The target is adenosylcobinamide kinase, possibly one domain of it.

Target sequence: MKEYESIISLILGGISSGKSEFAEKMLSDMQRQSSAEFYYFTPAGLPEDDEMQAKVTAHRNRRPRWLHTVECGADPGSFLSELKTGDTILFDSVGTLLGRLMMKAEEQESSSAHEAAAQFTSMMKRAAAEGLNIIFVSEEVGMELVALSSSGRTFQKTMGRLNQLIAASADEVYFVTAGIPQKLK

Starting binder, 71 residues: MAKLSEELREELIKALEEAKEEGFDGSEPFTRLMFEYFAIIDKAAEEGIPKKQAFKAAREIVKEWLAKNNQ

Every structure and every outcome described here is computed, not measured, so read each statement about binding as a model's prediction and not as an experimental finding.

Take the starting design as the first reference: what happens with p.Glu28His + p.Asp42Ser + p.Phe55Tyr, two swaps on the binder's second helix and one on its third? The variant is predicted to bind about as well as before, so the reference stays. Glu28 had bonded to the target's Ser16 and paired with its Lys19; His28 makes no steady contact. Ser42 only grazes Ser149 and Ser150, where Asp42 had hydrogen bonds to Ser150. Tyr55 still packs on Met103 and adds a hydrogen bond to Glu109. That gain may offset the losses, but the three swaps came together and can't be separated.

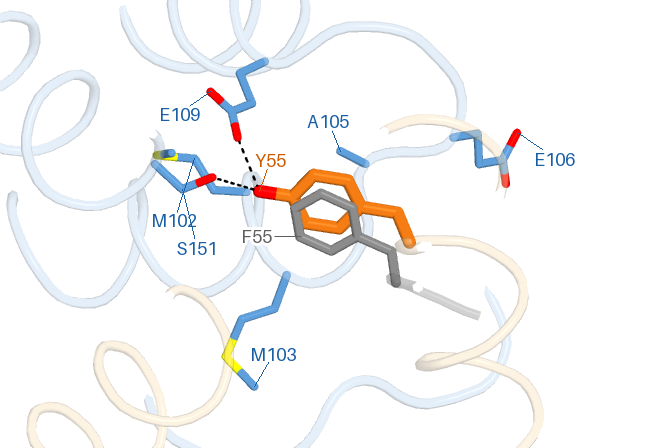
Close-up of p.Phe55Tyr near the target's Met103, Ala105 and Glu109, with the old side chain in gray, the new one in orange and target residues in blue. Each close-up shows one of several predicted models, with close polar atoms joined by dashes; the description keeps to bonds found in a majority of the models.

Now a single swap in the middle of helix 2: what does p.Phe35Tyr do, adding one hydroxyl group to an aromatic ring? It is predicted to improve binding by a large margin, and it becomes the new reference. Phe35 packed on the target's Ala147, Gly152 and Phe155. Tyr35 keeps all three contacts and adds hydrogen bonds to Glu144 and Gln156. The likely reason is that this patch is greasy with polar groups at its edge, and tyrosine can serve both.

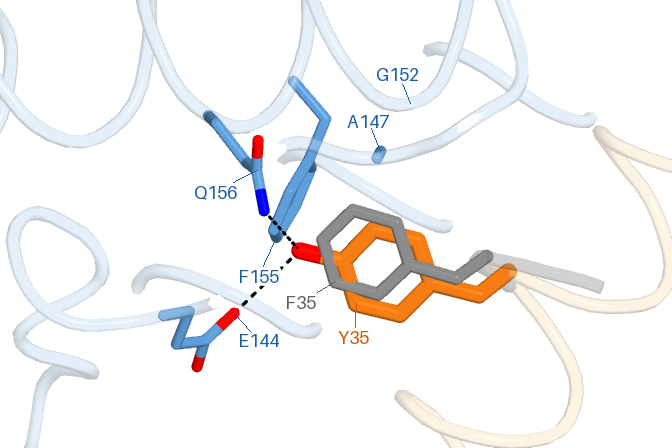
Close-up of p.Phe35Tyr beside the target's Glu144, Ala147, Gly152, Phe155 and Gln156.

How does the reference respond to p.Glu28Asp + p.Tyr37Phe, one swap shortening an acid and the other removing a hydroxyl, both on helix 2? This variant is expected to reduce affinity greatly, and it is dropped. The contacts don't explain so large a fall. Asp28 still touches Ile15, bonds to the backbone of Ser16 and even pairs with Lys19, though it loses the bond to Ser16's side chain. Phe37 packs on Met103 just as Tyr37 did. Elsewhere, Tyr35 loses its hydrogen bond to Gln156.

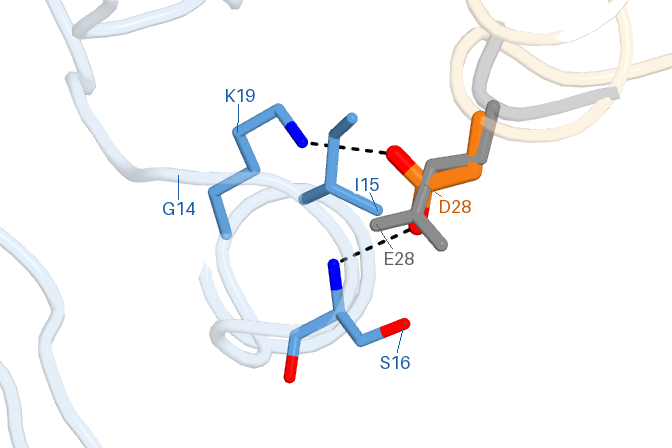
Close-up of p.Glu28Asp near the target's Ile15, Ser16 and Lys19.

What if position 28 loses its side chain altogether, in p.Glu28Gly + p.Leu66Val, with the second swap trimming a residue on helix 3? The pair underperforms the reference in silico by a wide margin, and neither swap is kept. Gly28 has no steady contact with the target, whereas Glu28 packed on Ile15 and hydrogen-bonded to Ser16. Val66 still packs on Leu46, as Leu66 did. The missing acid is the plainer loss, but the pair doesn't prove it is the cause.

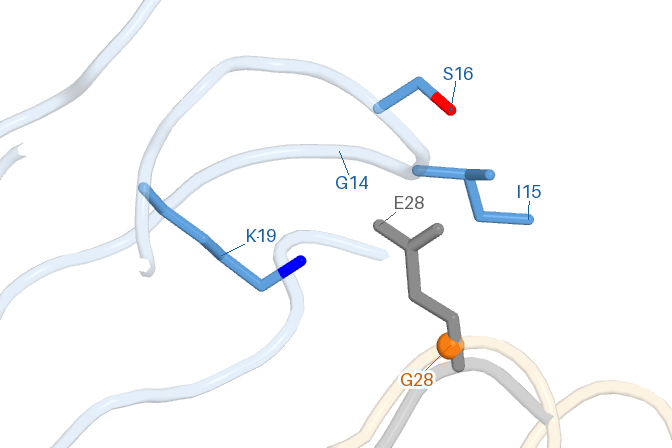
Close-up of p.Glu28Gly near the target's Gly14, Ile15, Ser16 and Lys19.

Can a flexible, greasy side chain stand in for an aromatic one near the start of helix 2, as in p.Phe30Met? Predicted binding drops sharply, and Phe30 stays. In the reference, Phe30 packs on the target's Ala44, Gly45, Thr96, Gly99, Arg100 and Met103. Met30 reaches only the first three. Both side chains are hydrophobic, so the broad aromatic ring is probably what matters here.

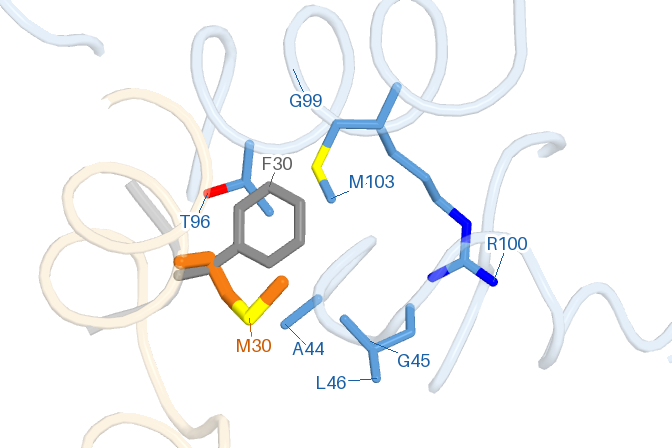
Close-up of p.Phe30Met among the target's Ala44, Gly45, Thr96, Gly99, Arg100 and Met103.

And a charged side chain at that position, in p.Leu16Asn + p.Phe30Lys + p.Phe55Met, which alters all three helices? This variant is also predicted to impair binding severely, and the reference is unchanged. Lys30 gains hydrogen bonds to the target's Thr42 and to the backbone of Pro43, but gives up all the packing of Phe30. Asn16 loses Leu16's contact with Leu46, while Met55 packs on Met103. Polar side chains seem a poor exchange for buried greasy ones, though the share of each swap is unknown.

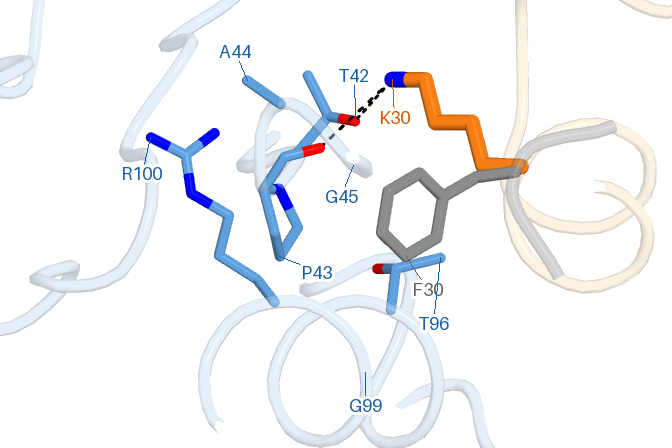
Close-up of p.Phe30Lys near the target's Thr42, Pro43, Ala44, Gly45 and Thr96.

What follows from p.Leu16Val + p.Leu66Asn, a slightly smaller greasy residue on helix 1 and a polar one on helix 3? The pair outperforms the reference in silico, and both swaps are carried forward. Val16 packs on the target's Leu46, as Leu16 did. Asn66 also keeps its contact with Leu46, and adds packing and a hydrogen bond to Glu48. A polar side chain probably suits a spot where a greasy residue sits beside an acid, but this variant alone can't assign the credit.

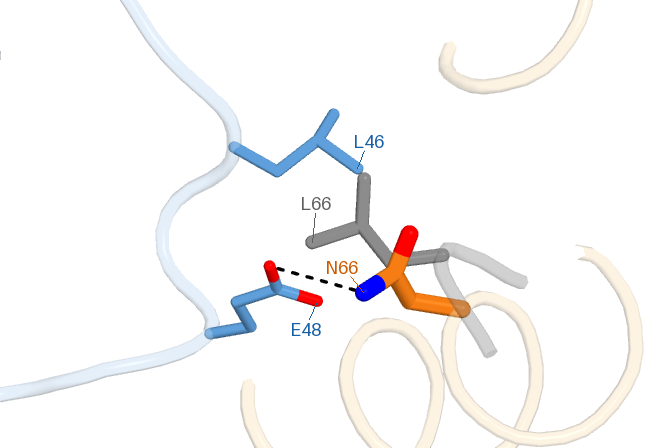
Close-up of p.Leu66Asn beside the target's Leu46 and Glu48.

With those two in place, what do p.Phe24Leu + p.Thr31Ile + p.Tyr37Phe do together, the first in the loop before helix 2 and the others on that helix? Binding is predicted to improve again, and all three join the reference. Ile31 makes the clearest change: it packs on the target's Gly95, Thr96 and Phe155, where Thr31 only grazed Thr96 and Glu139. Leu24 keeps Gly45 and Leu46 but leaves Ala44, and Phe37 holds the same contacts with Pro47 and Met103 as Tyr37. More greasy contact at position 31 may be the source of the gain, though nothing here isolates it.

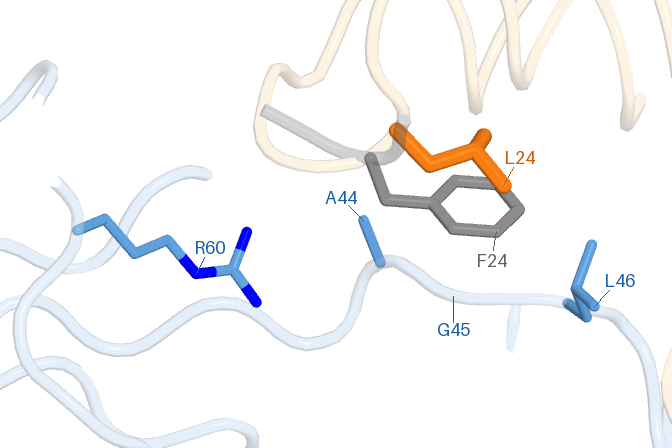
Close-up of p.Phe24Leu near the target's Ala44, Gly45 and Leu46.

Is helix 3 as particular about its aromatic residue as helix 2, if the swap is p.Phe55Met alone? The prediction barely moves, so the reference stands. Phe55 packs on the target's Met103, and so does Met55. One greasy side chain apparently replaces another here, where the contact is small.

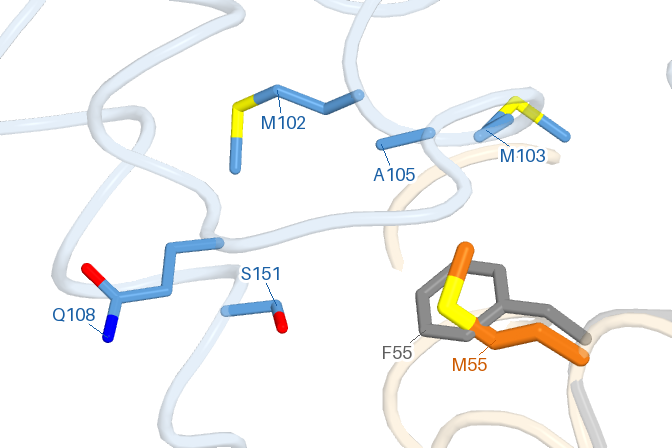
Close-up of p.Phe55Met near the target's Met102, Met103 and Ala105.

What of p.Asp25Phe + p.Phe30Met, which removes a loop acid and returns methionine to position 30? The variant is expected to reduce affinity, and it isn't adopted. Asp25 formed salt bridges with the target's Arg60, Arg62 and Arg63; Phe25 only brushes Thr42 and Ala44. Met30 loses Gly99 and Arg100. Giving up a negative charge among three arginines looks unfavorable, but the cost can't be divided between the two swaps.

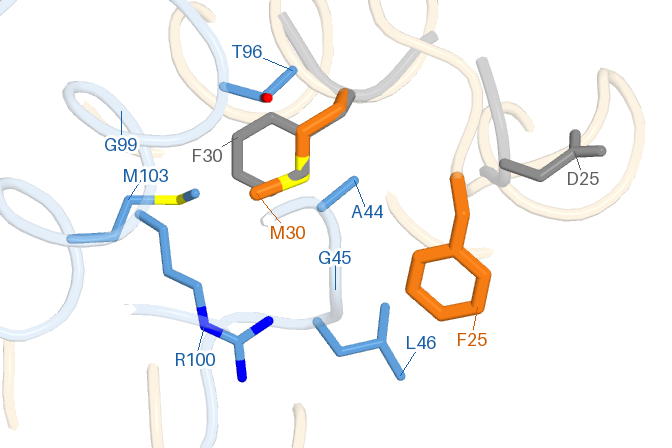
Close-up of p.Asp25Phe and p.Phe30Met near the target's Ala44, Gly45, Thr96, Gly99, Arg100 and Met103.

Further along helix 2, what does p.Phe38Asn do by putting a small polar group in place of a ring? Predicted binding collapses by a large margin, and the reference keeps Phe38. That ring packs on the target's Met102, Met103, Ser151 and Gly152, while Asn38 touches only Ser151. The two methionines probably favor a greasy partner that asparagine can't provide.

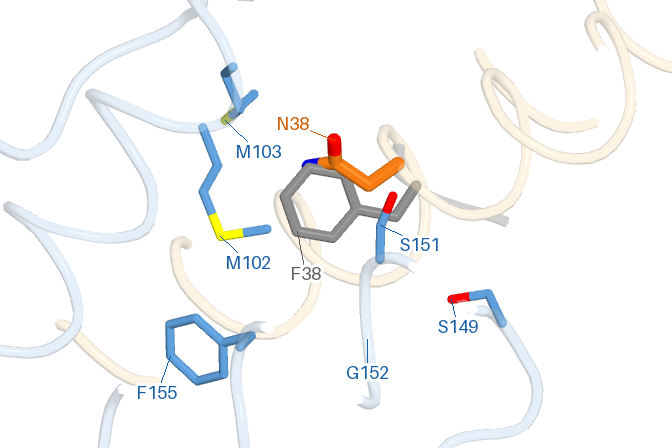
Close-up of p.Phe38Asn beside the target's Met102, Met103, Ser151 and Gly152.

What does p.Phe30Met do by itself in the present reference, with Asp25 left in place? It still underperforms in silico, so Phe30 is retained. Met30 packs only on the target's Ala44 and Gly45, losing Thr96, Gly99, Arg100 and Met103. The swap is therefore predicted to be harmful without any change at position 25, which leaves the effect of p.Asp25Phe unresolved.

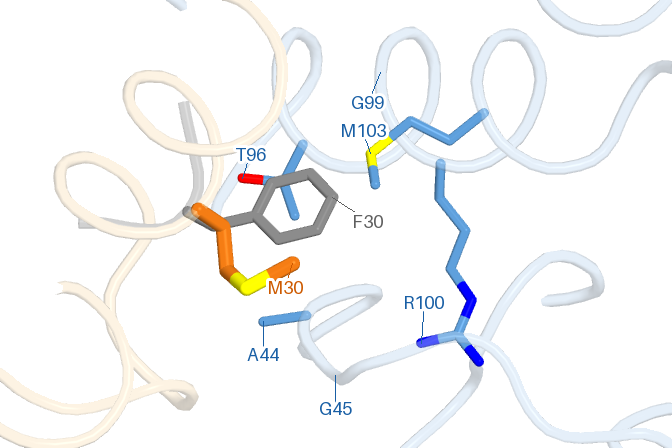
Close-up of p.Phe30Met near the target's Ala44, Gly45, Thr96, Gly99, Arg100 and Met103.

Would leucine serve at position 30, in p.Gly26Ala + p.Phe30Leu + p.Phe55Leu, which also alters the loop and helix 3? The variant is predicted to bind far worse, and nothing is carried forward. The model doesn't settle on a trustworthy placement for this binder, so its new contacts can't be read. The result fits a need for an aromatic ring at position 30, but it can't single out any of the three swaps.

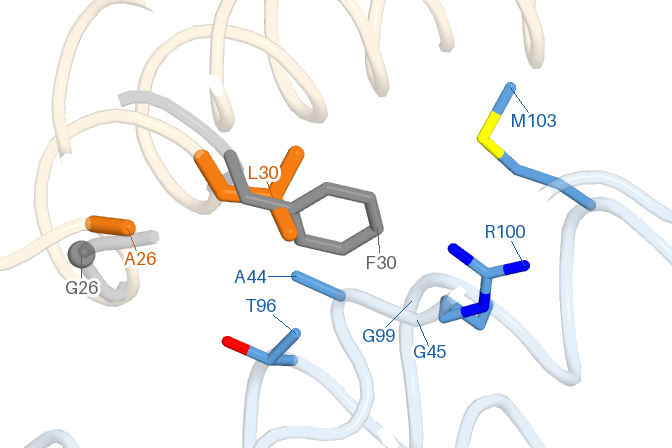
Close-up of p.Phe30Leu and p.Gly26Ala near the target's Ala44, Gly45, Thr96, Gly99 and Met103.

What if asparagine on helix 3 is turned back to leucine, p.Asn66Leu, with everything else in the reference kept? Affinity is expected to fall, and Asn66 stays. Leu66 still packs on the target's Leu46 but has no hydrogen bond to Glu48. This isolates the position: in the present reference, Asn66 is predicted to help, probably through that polar contact.

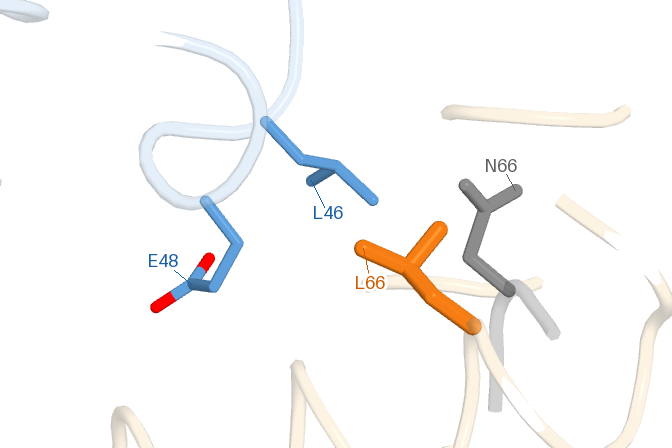
Close-up of p.Asn66Leu beside the target's Leu46 and Glu48.

Does the picture change when the same reversal is joined by a shorter acid, p.Glu28Asp + p.Asn66Leu? Binding is again predicted to be impaired, and the reference holds. Asp28 keeps Ile15 and the backbone of Ser16 and gains a salt bridge with the target's Lys19, but loses the bond to Ser16's side chain. Leu66 packs on Leu46 and Glu48 without the hydrogen bond. Since p.Asn66Leu is harmful alone, this pair says little about Asp28.

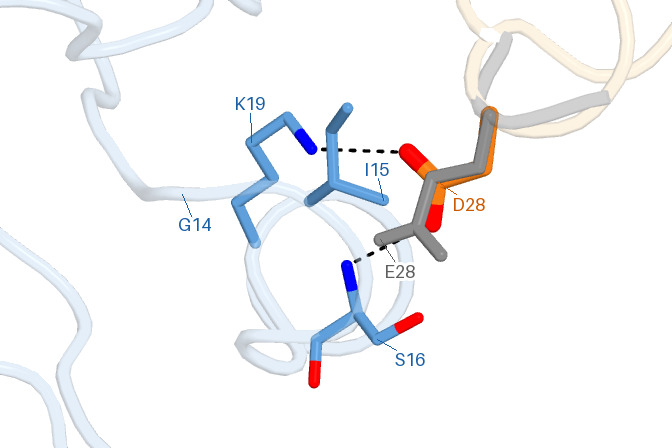
Close-up of p.Glu28Asp near the target's Gly14, Ile15, Ser16 and Lys19.

Last, what does p.Lys56Arg do on helix 3, exchanging one positive charge for another? The variant is predicted to be level with the reference, and it isn't carried forward. Lys56 had no steady contact, while Arg56 forms a salt bridge with the target's Glu106. Meanwhile Arg59 and Lys63 lose theirs with Asp49 and Asp50, which may cancel the gain.

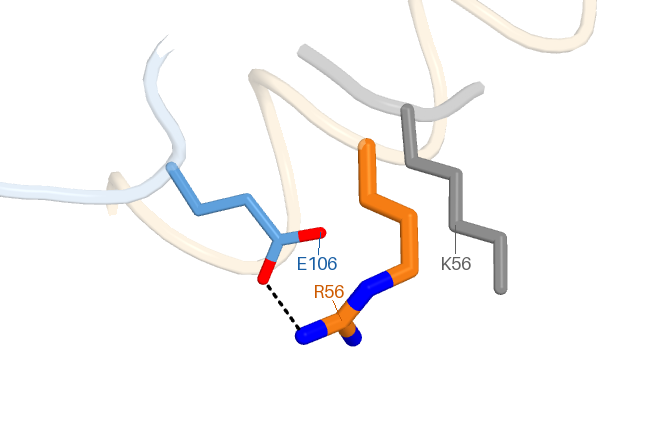
Close-up of p.Lys56Arg near the target's Glu106.

The best design is therefore the reference that carries p.Leu16Val + p.Phe24Leu + p.Thr31Ile + p.Phe35Tyr + p.Tyr37Phe + p.Leu66Asn, and it is predicted to bind far better than the start.

Final binder: MAKLSEELREELIKAVEEAKEEGLDGSEPFIRLMYEFFAIIDKAAEEGIPKKQAFKAAREIVKEWNAKNNQ

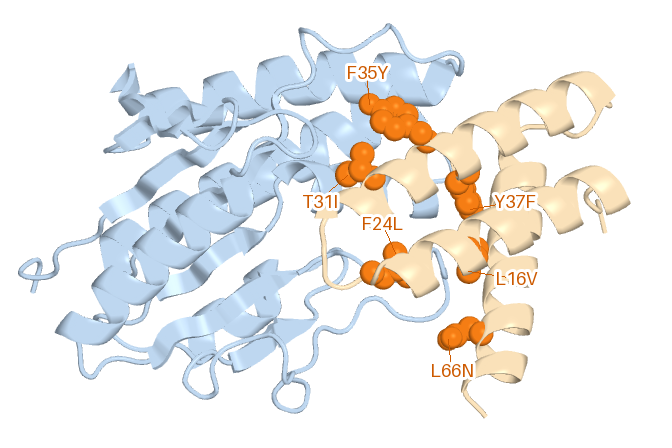
The whole final complex, with the target in pale blue, the binder in pale orange and the side chains that differ from the start as orange spheres.

What, then, does this target want from a binder? The predictions favor a second helix that carries most of the interface. Position 30 calls for phenylalanine: methionine fails there alone, and lysine and leucine appear only in failing groups. Position 38 also wants its greasy ring, and asparagine is to be avoided. Position 35 favors tyrosine, which packs and hydrogen-bonds at once. Isoleucine at 31 looks useful, but it arrived with Leu24 and Phe37, so its own share is unknown.

At the edges, polar and charged groups matter more. Asparagine at 66 is favored over leucine beside the target's Leu46 and Glu48. Keeping Glu28 near Ser16 and Asp25 among the arginines is sensible but unproven, since neither was changed alone. Position 55 accepts phenylalanine or methionine, and position 56 lysine or arginine, with little predicted difference. Above all, the predictions advise against trading broad greasy packing on helix 2 for a small or polar side chain, and against counting a new hydrogen bond or salt bridge as a gain before checking what was lost for it.